Target: tetratricopeptide repeat protein from Ignavibacteria

Target sequence: MNEMLGNQYFIARRFSEACNALEAAYLKNPLNFSIKKKLIICYLQTDQFERAFQSFYELISDNIEIIMNTDMLKDDCPCPEIIDQTIPELKSNSEAELIIKLGILWLYCDLEKSIHYFEKVPKTHQYYQSVNKILQIEKSQQTKRN

Starting minibinder sequence: DGRLGREFRRLFRFFFDFGRRRRRRRITEENYDEQFELFEELKAIAYQMSDRELRREYRQMINEYFLEFTEEFVAQQEQ

Predicted structure:
């Protein structure tokens, strides 16, 4: 029931309600990467950046293909919409957190754009080393696809 | 071409009527699955529409309606 509601809240772009239901479902099955994939987006949309980044890092370390194989229609992915909203925000405020958010969101849609944004993260940022590990994983996927 | 629009409106009318009747009674797992299949068909039709704003509006409409149906189903199971 929690996953069922969480999925429908997510599809309806009710991210706060989706987060609550999907967290409850994830606690019962913490290897359900389909839930974790949606929770990352929920955390980004509910101002929980650290949780989003940590969850993203863990998921791509386990299986980056879960995110990369997102189907825009079947999964009803909100990422293109959120990216469109975030780009103007970045132009008026060049915060590294927004750069990382775009890097995360683009991986659901376009690997090369994800790499592009993660490469912009400043060396002084607390997540810089983790972003470098993310880049290593993502770039290895470019080689496989070429 | 208005073929996609006509197909959507016909199927949505059936989807809306089916869901309303089932909410007035107890929603069974079978009824939920039937409504889910209709919902998925409507999403597929909406996705084929070339007008981005119209596609978004149609998807929002069916998503909100089906969310309410799902909430009712879950509430009934928890009672």
């Amino acid at each position: 029931m929690n996953e069922m509601l969480g999925n429908q809240y997510f599809i309806a772009r009710r991210f706060s309600e989706a987060c609550n239901a999907l967290e409850a479902a994830y606690l019962k099955n913490p290897l359900n990467f389909s839930i974790k994939k949606k929770l990352i987006i929920c955390y980004l949309q509910t101002d929980q950046f650290e949780r989003a980044f940590q969850s993203f890092y863990e998921l791509i370390s386990d299986n980056i293909e879960i995110i990369m194989n997102t189907d825009m229609l079947k999964d009803d992915c909100p990422c293109p919409e959120i990216i469109d909203q975030t780009i103007p925000e970045l132009k008026s405020n060049s915060e590294a957190e927004l750069i990382i958010k775009l890097g995360i969101l683009w991986l659901y849609c376009d690997l090369e754009k994800s790499i592009h944004y993660f490469e912009k993260v400043p060396k002084t940022h607390q997540y810089y080393q983790s972003v470098n590990k993310i880049l290593q994983i993502e770039k290895s996927q470019q080689t496989k696809r070429n | 071409d208005g073929r996609l629009g006509r197909e959507f409106r016909r199927l949505f009318r059936f989807f809306f009527d089916f869901g309303r009747r089932r909410r007035r009674r107890r929603i069974t797992e079978e009824n939920y699955d039937e409504q889910f299949e209709l919902f998925e068909e409507l999403k597929a039709i909406a996705y084929q529409m070339s007008d981005r704003e119209l596609r978004r509006e149609y998807r929002q409409m069916i998503n909100e309606y089906f969310l309410e149906f799902t909430e009712e189903f879950v509430a009934q199971q928890e009672q």

All structures and outcomes described here were predicted by computer, and none was measured in an experiment.

## Mutant 1: E64Q and E71N

The starting design served as the first template, and two glutamates on its helix 3 were replaced. Glu64 had no steady contact with the target, while Glu71 hydrogen-bonded to target Tyr9. Predicted binding was reduced, and neither substitution was kept. Gln64 also found no steady partner, and Asn71 only grazed target Leu5 and Tyr9. The shorter side chain probably could not reach far enough to form the hydrogen bond, though E64Q may have contributed to the loss.

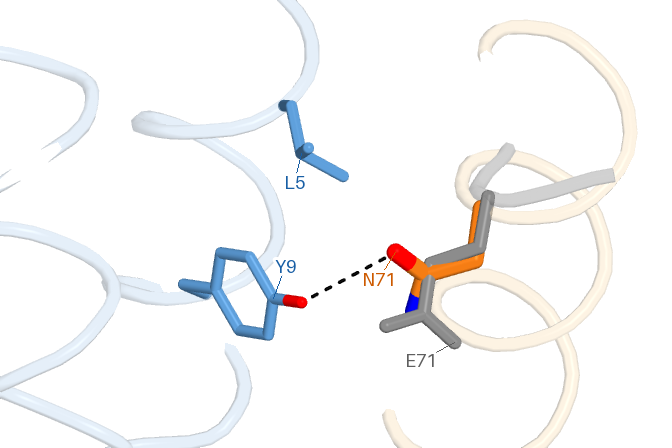
E71N beside target Leu5 and Tyr9, with the old side chain in gray, the new one in orange and target residues in blue. The close-ups each come from a single predicted structure, whose polar contacts are dashed; the description keeps to bonds found in a majority of the models.

## Mutant 2: R56E

This substitution reversed the charge of Arg56, on binder helix 3, which lightly touched target Glu81. Predicted binding was essentially unchanged, so the template stayed the same. Glu56 placed a negative charge near that of target Glu81. The pair may have been exposed and mobile enough for water to screen the repulsion.

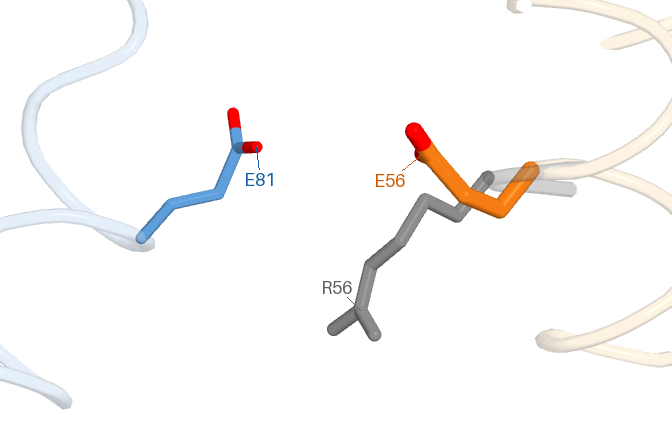
R56E and target Glu81.

## Mutant 3: K43R

Lys43, on binder helix 2, made only glancing contact with target Ile11, Leu73 and Lys74. With arginine in its place, predicted affinity increased, and this mutant became the template. Arg43 hydrogen-bonded to the backbone of target Leu73 and lay against target Asp76, forming a salt bridge with it. Arginine's broad guanidinium group can donate hydrogen bonds in several directions, which likely let it engage both partners at once.

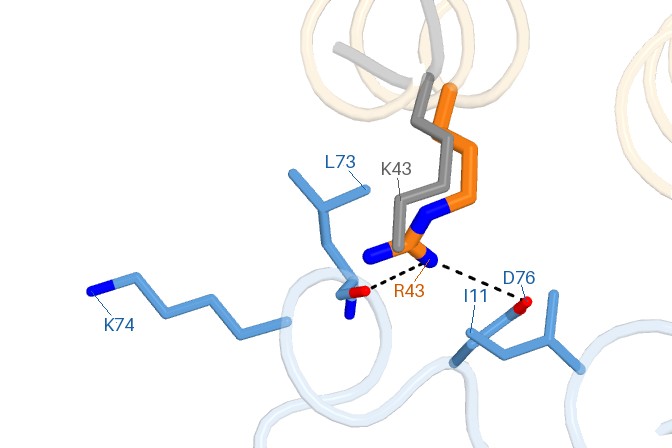
K43R with target Ile11, Leu73, Lys74 and Asp76.

## Mutant 4: F39I and N63Q

Both replaced binder residues touched target Ile11. Phe39 rested against it from helix 2, while Asn63, on helix 3, hydrogen-bonded to its backbone and packed against it and neighboring Ala12. The mutant was predicted to bind much more weakly and was discarded.

Ile39 had no steady target contact. Gln63 retained the packing but hydrogen-bonded to target Gln8 and its backbone instead. Elsewhere, binder Arg59 picked up the bond to the Ile11 backbone, and binder Arg43 lost its salt bridge to target Asp76. Losing the aromatic ring was a plausible cost, but the two substitutions were not tested separately.

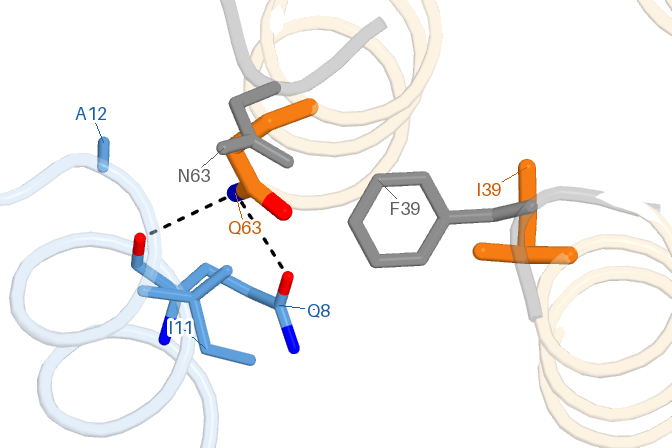
F39I and N63Q with target Gln8, Ile11 and Ala12.

## Mutant 5: Y32F and L67M

Tyr32, on binder helix 2, lay against target Met4, and Leu67, on helix 3, contacted target Gln8, Tyr9 and Arg14. Replacing both caused a large decrease in predicted affinity, and the template was retained.

Phe32 added a contact with target Leu5, and Met67 added one with target Ala12, but the binder shifted on the target. Its Phe36 came against target Met4, Asn7 and Gln8, while its Phe39 left target Ile11 and its Arg43 lost the hydrogen bond to target Leu73 and the packing against Asp76. The new contacts apparently did not make up for those displaced. Either substitution, or both, could have caused the shift.

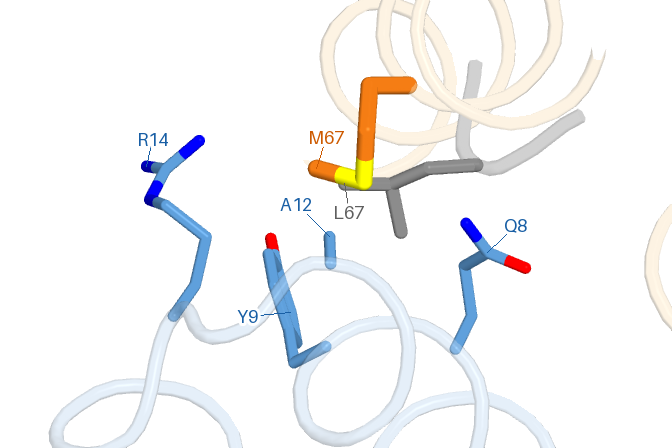
L67M with target Gln8, Tyr9, Ala12 and Arg14.

## Mutant 6: G5V and N63M

Gly5, on binder helix 1, had no steady target contact, whereas Asn63 touched target Ile11 and Ala12 and hydrogen-bonded to the Ile11 backbone. Predicted binding was improved, and both substitutions joined K43R in the template.

Val5 made no lasting target contact either. Met63 packed against Ile11 without the hydrogen bond, which binder Arg59 now supplied, and binder Glu64 gained a salt bridge to target Arg14. A nonpolar residue may suit position 63 when a neighbor can satisfy the target backbone. Replacing a flexible glycine could also have steadied helix 1, so the gain cannot be assigned to either substitution alone.

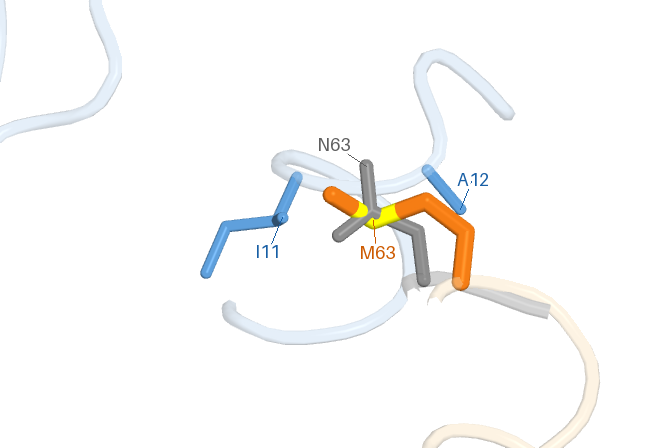
N63M beside target Ile11 and Ala12.

## Mutant 7: F39N

Binder Phe39, whose ring rested on target Ile11, was exchanged for a small polar residue. Predicted affinity decreased, and phenylalanine was kept. Asn39 made no steady target contact. Binder Met63 gained a contact with target Ala12, while binder Glu64 lost its salt bridge to target Arg14. The likely cost was the loss of hydrophobic cover over Ile11.

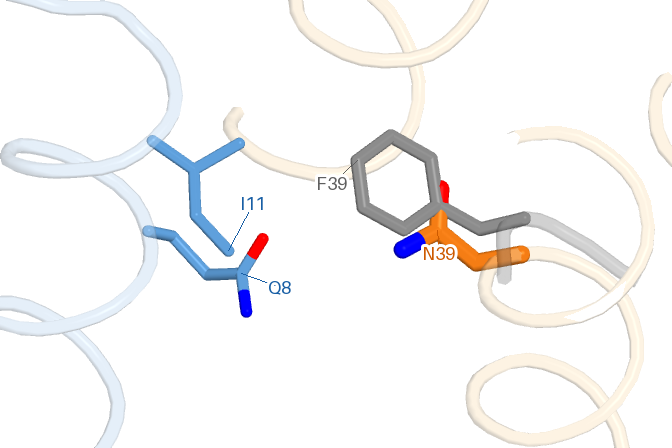
F39N with target Gln8 and Ile11.

## Mutant 8: Y47M

Tyr47, on binder helix 2, packed against target Leu73. With methionine there, predicted binding was greatly reduced, and the substitution was dropped. Met47 still touched Leu73, so the contacts did not explain the result. A rigid ring may have supported this part of the interface better than a flexible chain.

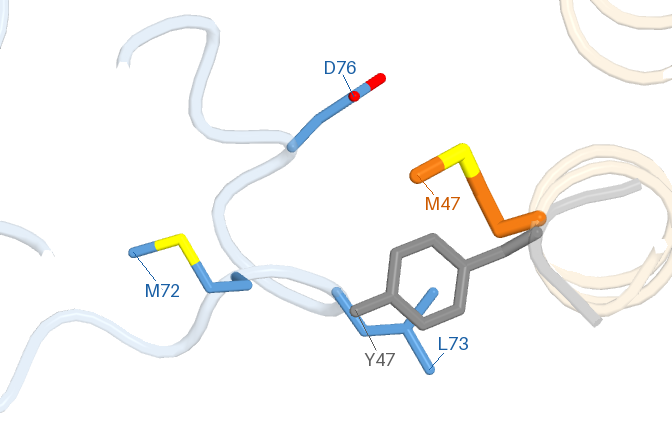
Y47M with target Met72, Leu73 and Asp76.

## Mutant 9: F66W

Phe66, on binder helix 3, lay against target Gln8. The tryptophan mutant was predicted to bind far more weakly and was not carried forward. Trp66 nevertheless kept the packing and added a hydrogen bond to Gln8. Binder Met63 and Leu67 gained contacts with target Ala12, and the salt bridge from binder Glu64 to target Arg14 disappeared. These changes did not readily account for so large a loss, although the bulkier ring may have been hard to accommodate.

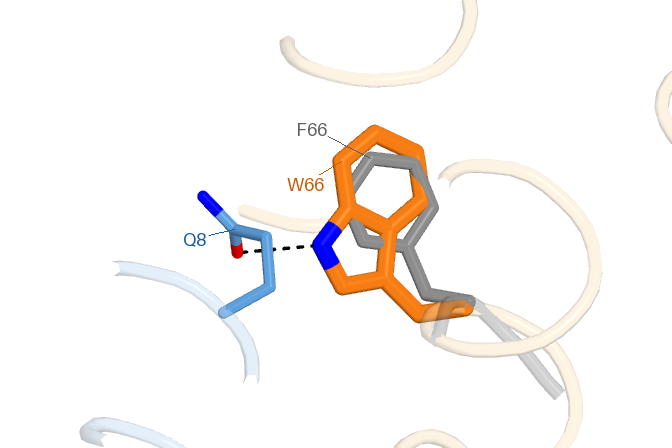
F66W and target Gln8.

## Mutant 10: F39Y

This substitution added a hydroxyl to the ring of binder Phe39, which contacted target Ile11. Predicted affinity decreased sharply, leaving the template as it was. Tyr39 only brushed target Gln8 and Ile11. Binder Met63 and Phe73 gained contacts with target Ala12 and Met1, respectively, but binder Arg43 no longer packed against target Asp76, and binder Glu64 lost its salt bridge. A hydroxyl is costly to bury without a partner and may have kept the ring from seating. Like isoleucine and asparagine, tyrosine failed to reproduce phenylalanine's contact with Ile11.

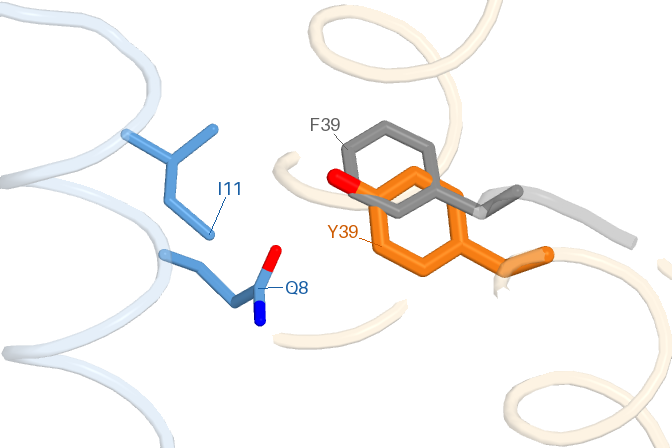
F39Y with target Gln8 and Ile11.

## Mutant 11: F73V

Phe73, toward the end of binder helix 3, rested against target Met4. Predicted binding was reduced with valine, which was not kept. Val73 had no steady target contact, probably because it was too short to reach the methionine. Elsewhere, binder Arg52 gained a salt bridge to target Asp84, while binder Glu64 lost the one to target Arg14.

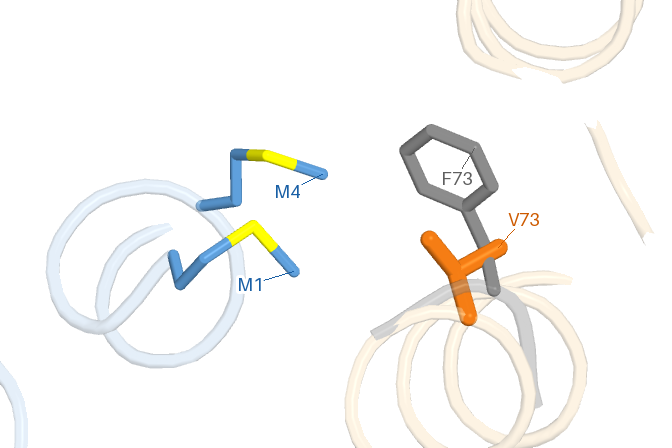
F73V with target Met1 and Met4.

## Mutant 12: L67E

Glutamate replaced binder Leu67, which sat against target Gln8, Tyr9 and Arg14. Predicted affinity decreased greatly, and leucine stayed in the template. The binder could not be placed reliably on the target, so no new contacts could be assigned. Although Arg14 might look like a partner for an acid, the leucine probably occupied a sheltered spot where stripping water from a charged group would be costly.

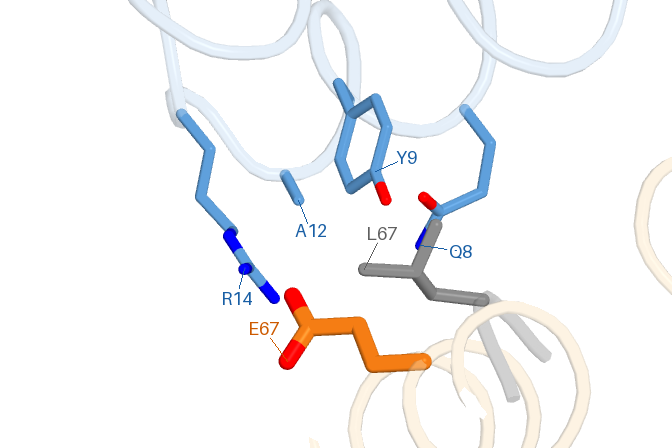
L67E with target Gln8, Tyr9, Ala12 and Arg14.

## Mutant 13: M63A

Binder Met63, which touched target Ile11, was shortened to alanine. The mutant was predicted to bind more tightly and became the template.

Ala63 packed against both Ile11 and Ala12 of the target. Binder Tyr47 reached target Met72, binder Arg52 formed a salt bridge with target Asp84, and binder Arg59 packed against target Asp76 in place of Arg43. Binder Glu64 lost its salt bridge here too, suggesting that this pairing was dispensable. Alanine favors helices, and its methyl group may have let the surfaces settle together while keeping the position nonpolar.

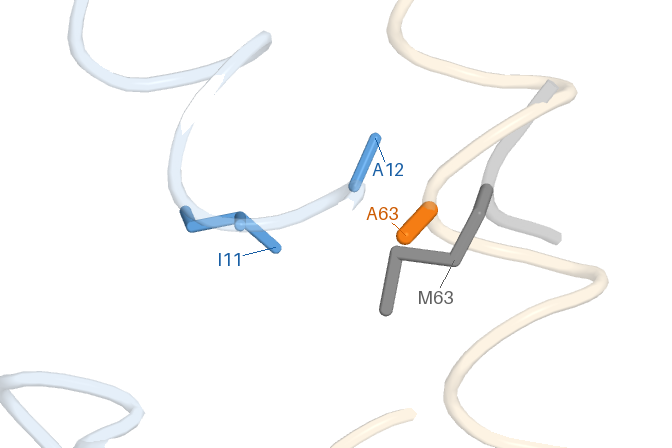
M63A beside target Ile11 and Ala12.

## Mutant 14: Q77M

Gln77, near the binder's C-terminus, contacted target Met1. Methionine left predicted affinity about the same and was not adopted. Met77 touched the same residue, and this contact between chain ends was perhaps too exposed or mobile to benefit from a more hydrophobic side chain.

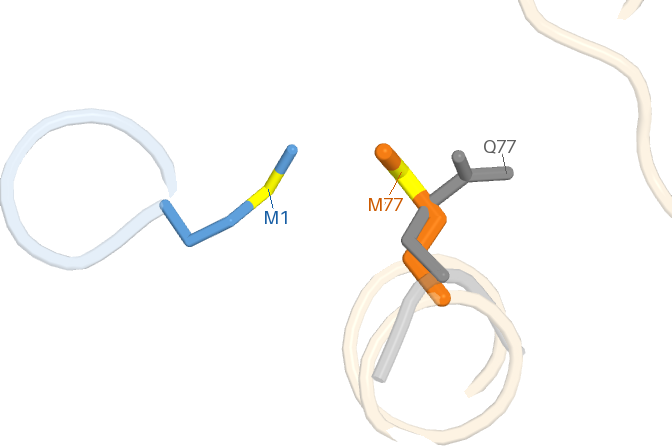
Q77M and target Met1.

## Mutant 15: F73I

Binder Phe73, still resting on target Met4, was replaced with isoleucine. Predicted binding was strongly reduced, so phenylalanine remained. Ile73 only skimmed target Met1 and Met4. Binder Tyr47 also left target Met72 to pack against and hydrogen-bond with target Asp76. As with valine, a shorter, β-branched side chain seemed unable to match the ring's reach. The two were tested on different templates, so their losses could not be compared directly.

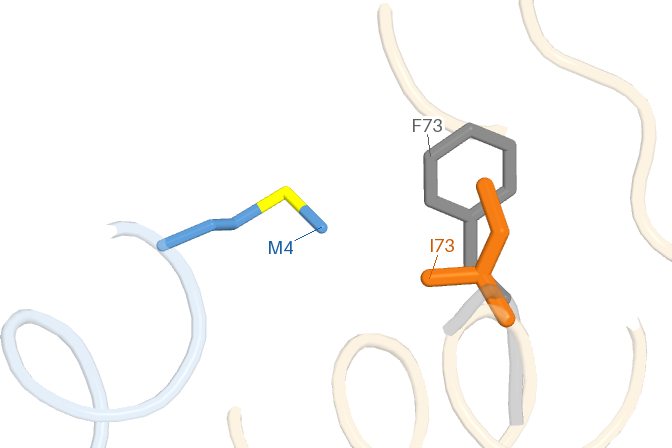
F73I and target Met4.

## Mutant 16: L38I

Leu38, on binder helix 2, had no steady contact with the target. Predicted binding was effectively unchanged with isoleucine, and the template was kept. Ile38 did not engage the target either, consistent with a conservative substitution outside the binding surface.

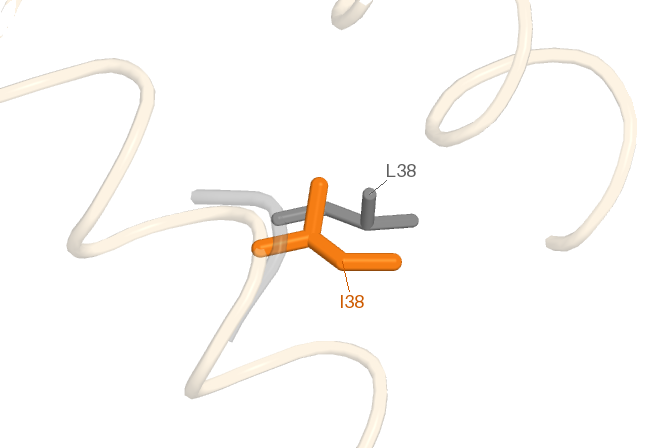
L38I, with no target residue near enough to be shown.

## The final design

The best design was mutant 13, which carried G5V, K43R and N63A relative to the starting sequence. It was predicted to bind much more tightly than the starting design, and its interface was modelled with confidence.

Final sequence: DGRLVREFRRLFRFFFDFGRRRRRRRITEENYDEQFELFEELRAIAYQMSDRELRREYRQMIAEYFLEFTEEFVAQQEQ

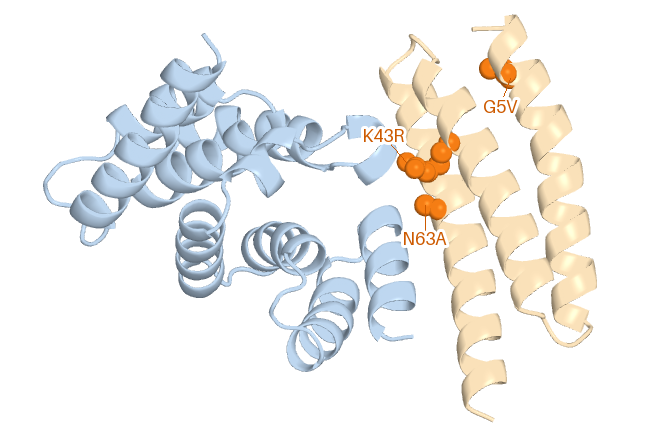
The final complex, with the target in pale blue, the binder in pale orange and the side chains changed by G5V, K43R and N63A as orange spheres.

## What the target wants from a binder

The predictions favored a closely fitted, mostly nonpolar surface against the target's N-terminal helix. On the binder, this meant phenylalanine at 39, 66 and 73, against target Ile11, Gln8 and Met4, respectively, and leucine at 67 against target Gln8, Tyr9 and Arg14. Binder position 63, facing target Ile11 and Ala12, did best with a small nonpolar side chain. Binder Tyr32 on target Met4 and binder Glu71 on target Tyr9 also appeared worth keeping, although each was changed only alongside another residue.

Along the target's stretch from Met72 to Asp84, the predictions favored tyrosine at binder position 47, covering Met72 and Leu73, and arginine at binder position 43, reaching the Leu73 backbone and Asp76. Binder Arg52, Arg56 and Arg59 paired with target Asp84, Glu81 and Asp76 in the final model, though reversing the charge at 56 had made little difference in the starting design.

The predictions argued against replacing the interface rings with smaller or more flexible side chains, adding a hydroxyl at binder position 39, enlarging the ring at 66 or placing an acid at 67. An extra contact or hydrogen bond did not by itself raise predicted affinity, and the fit of the surrounding interface appeared to matter more.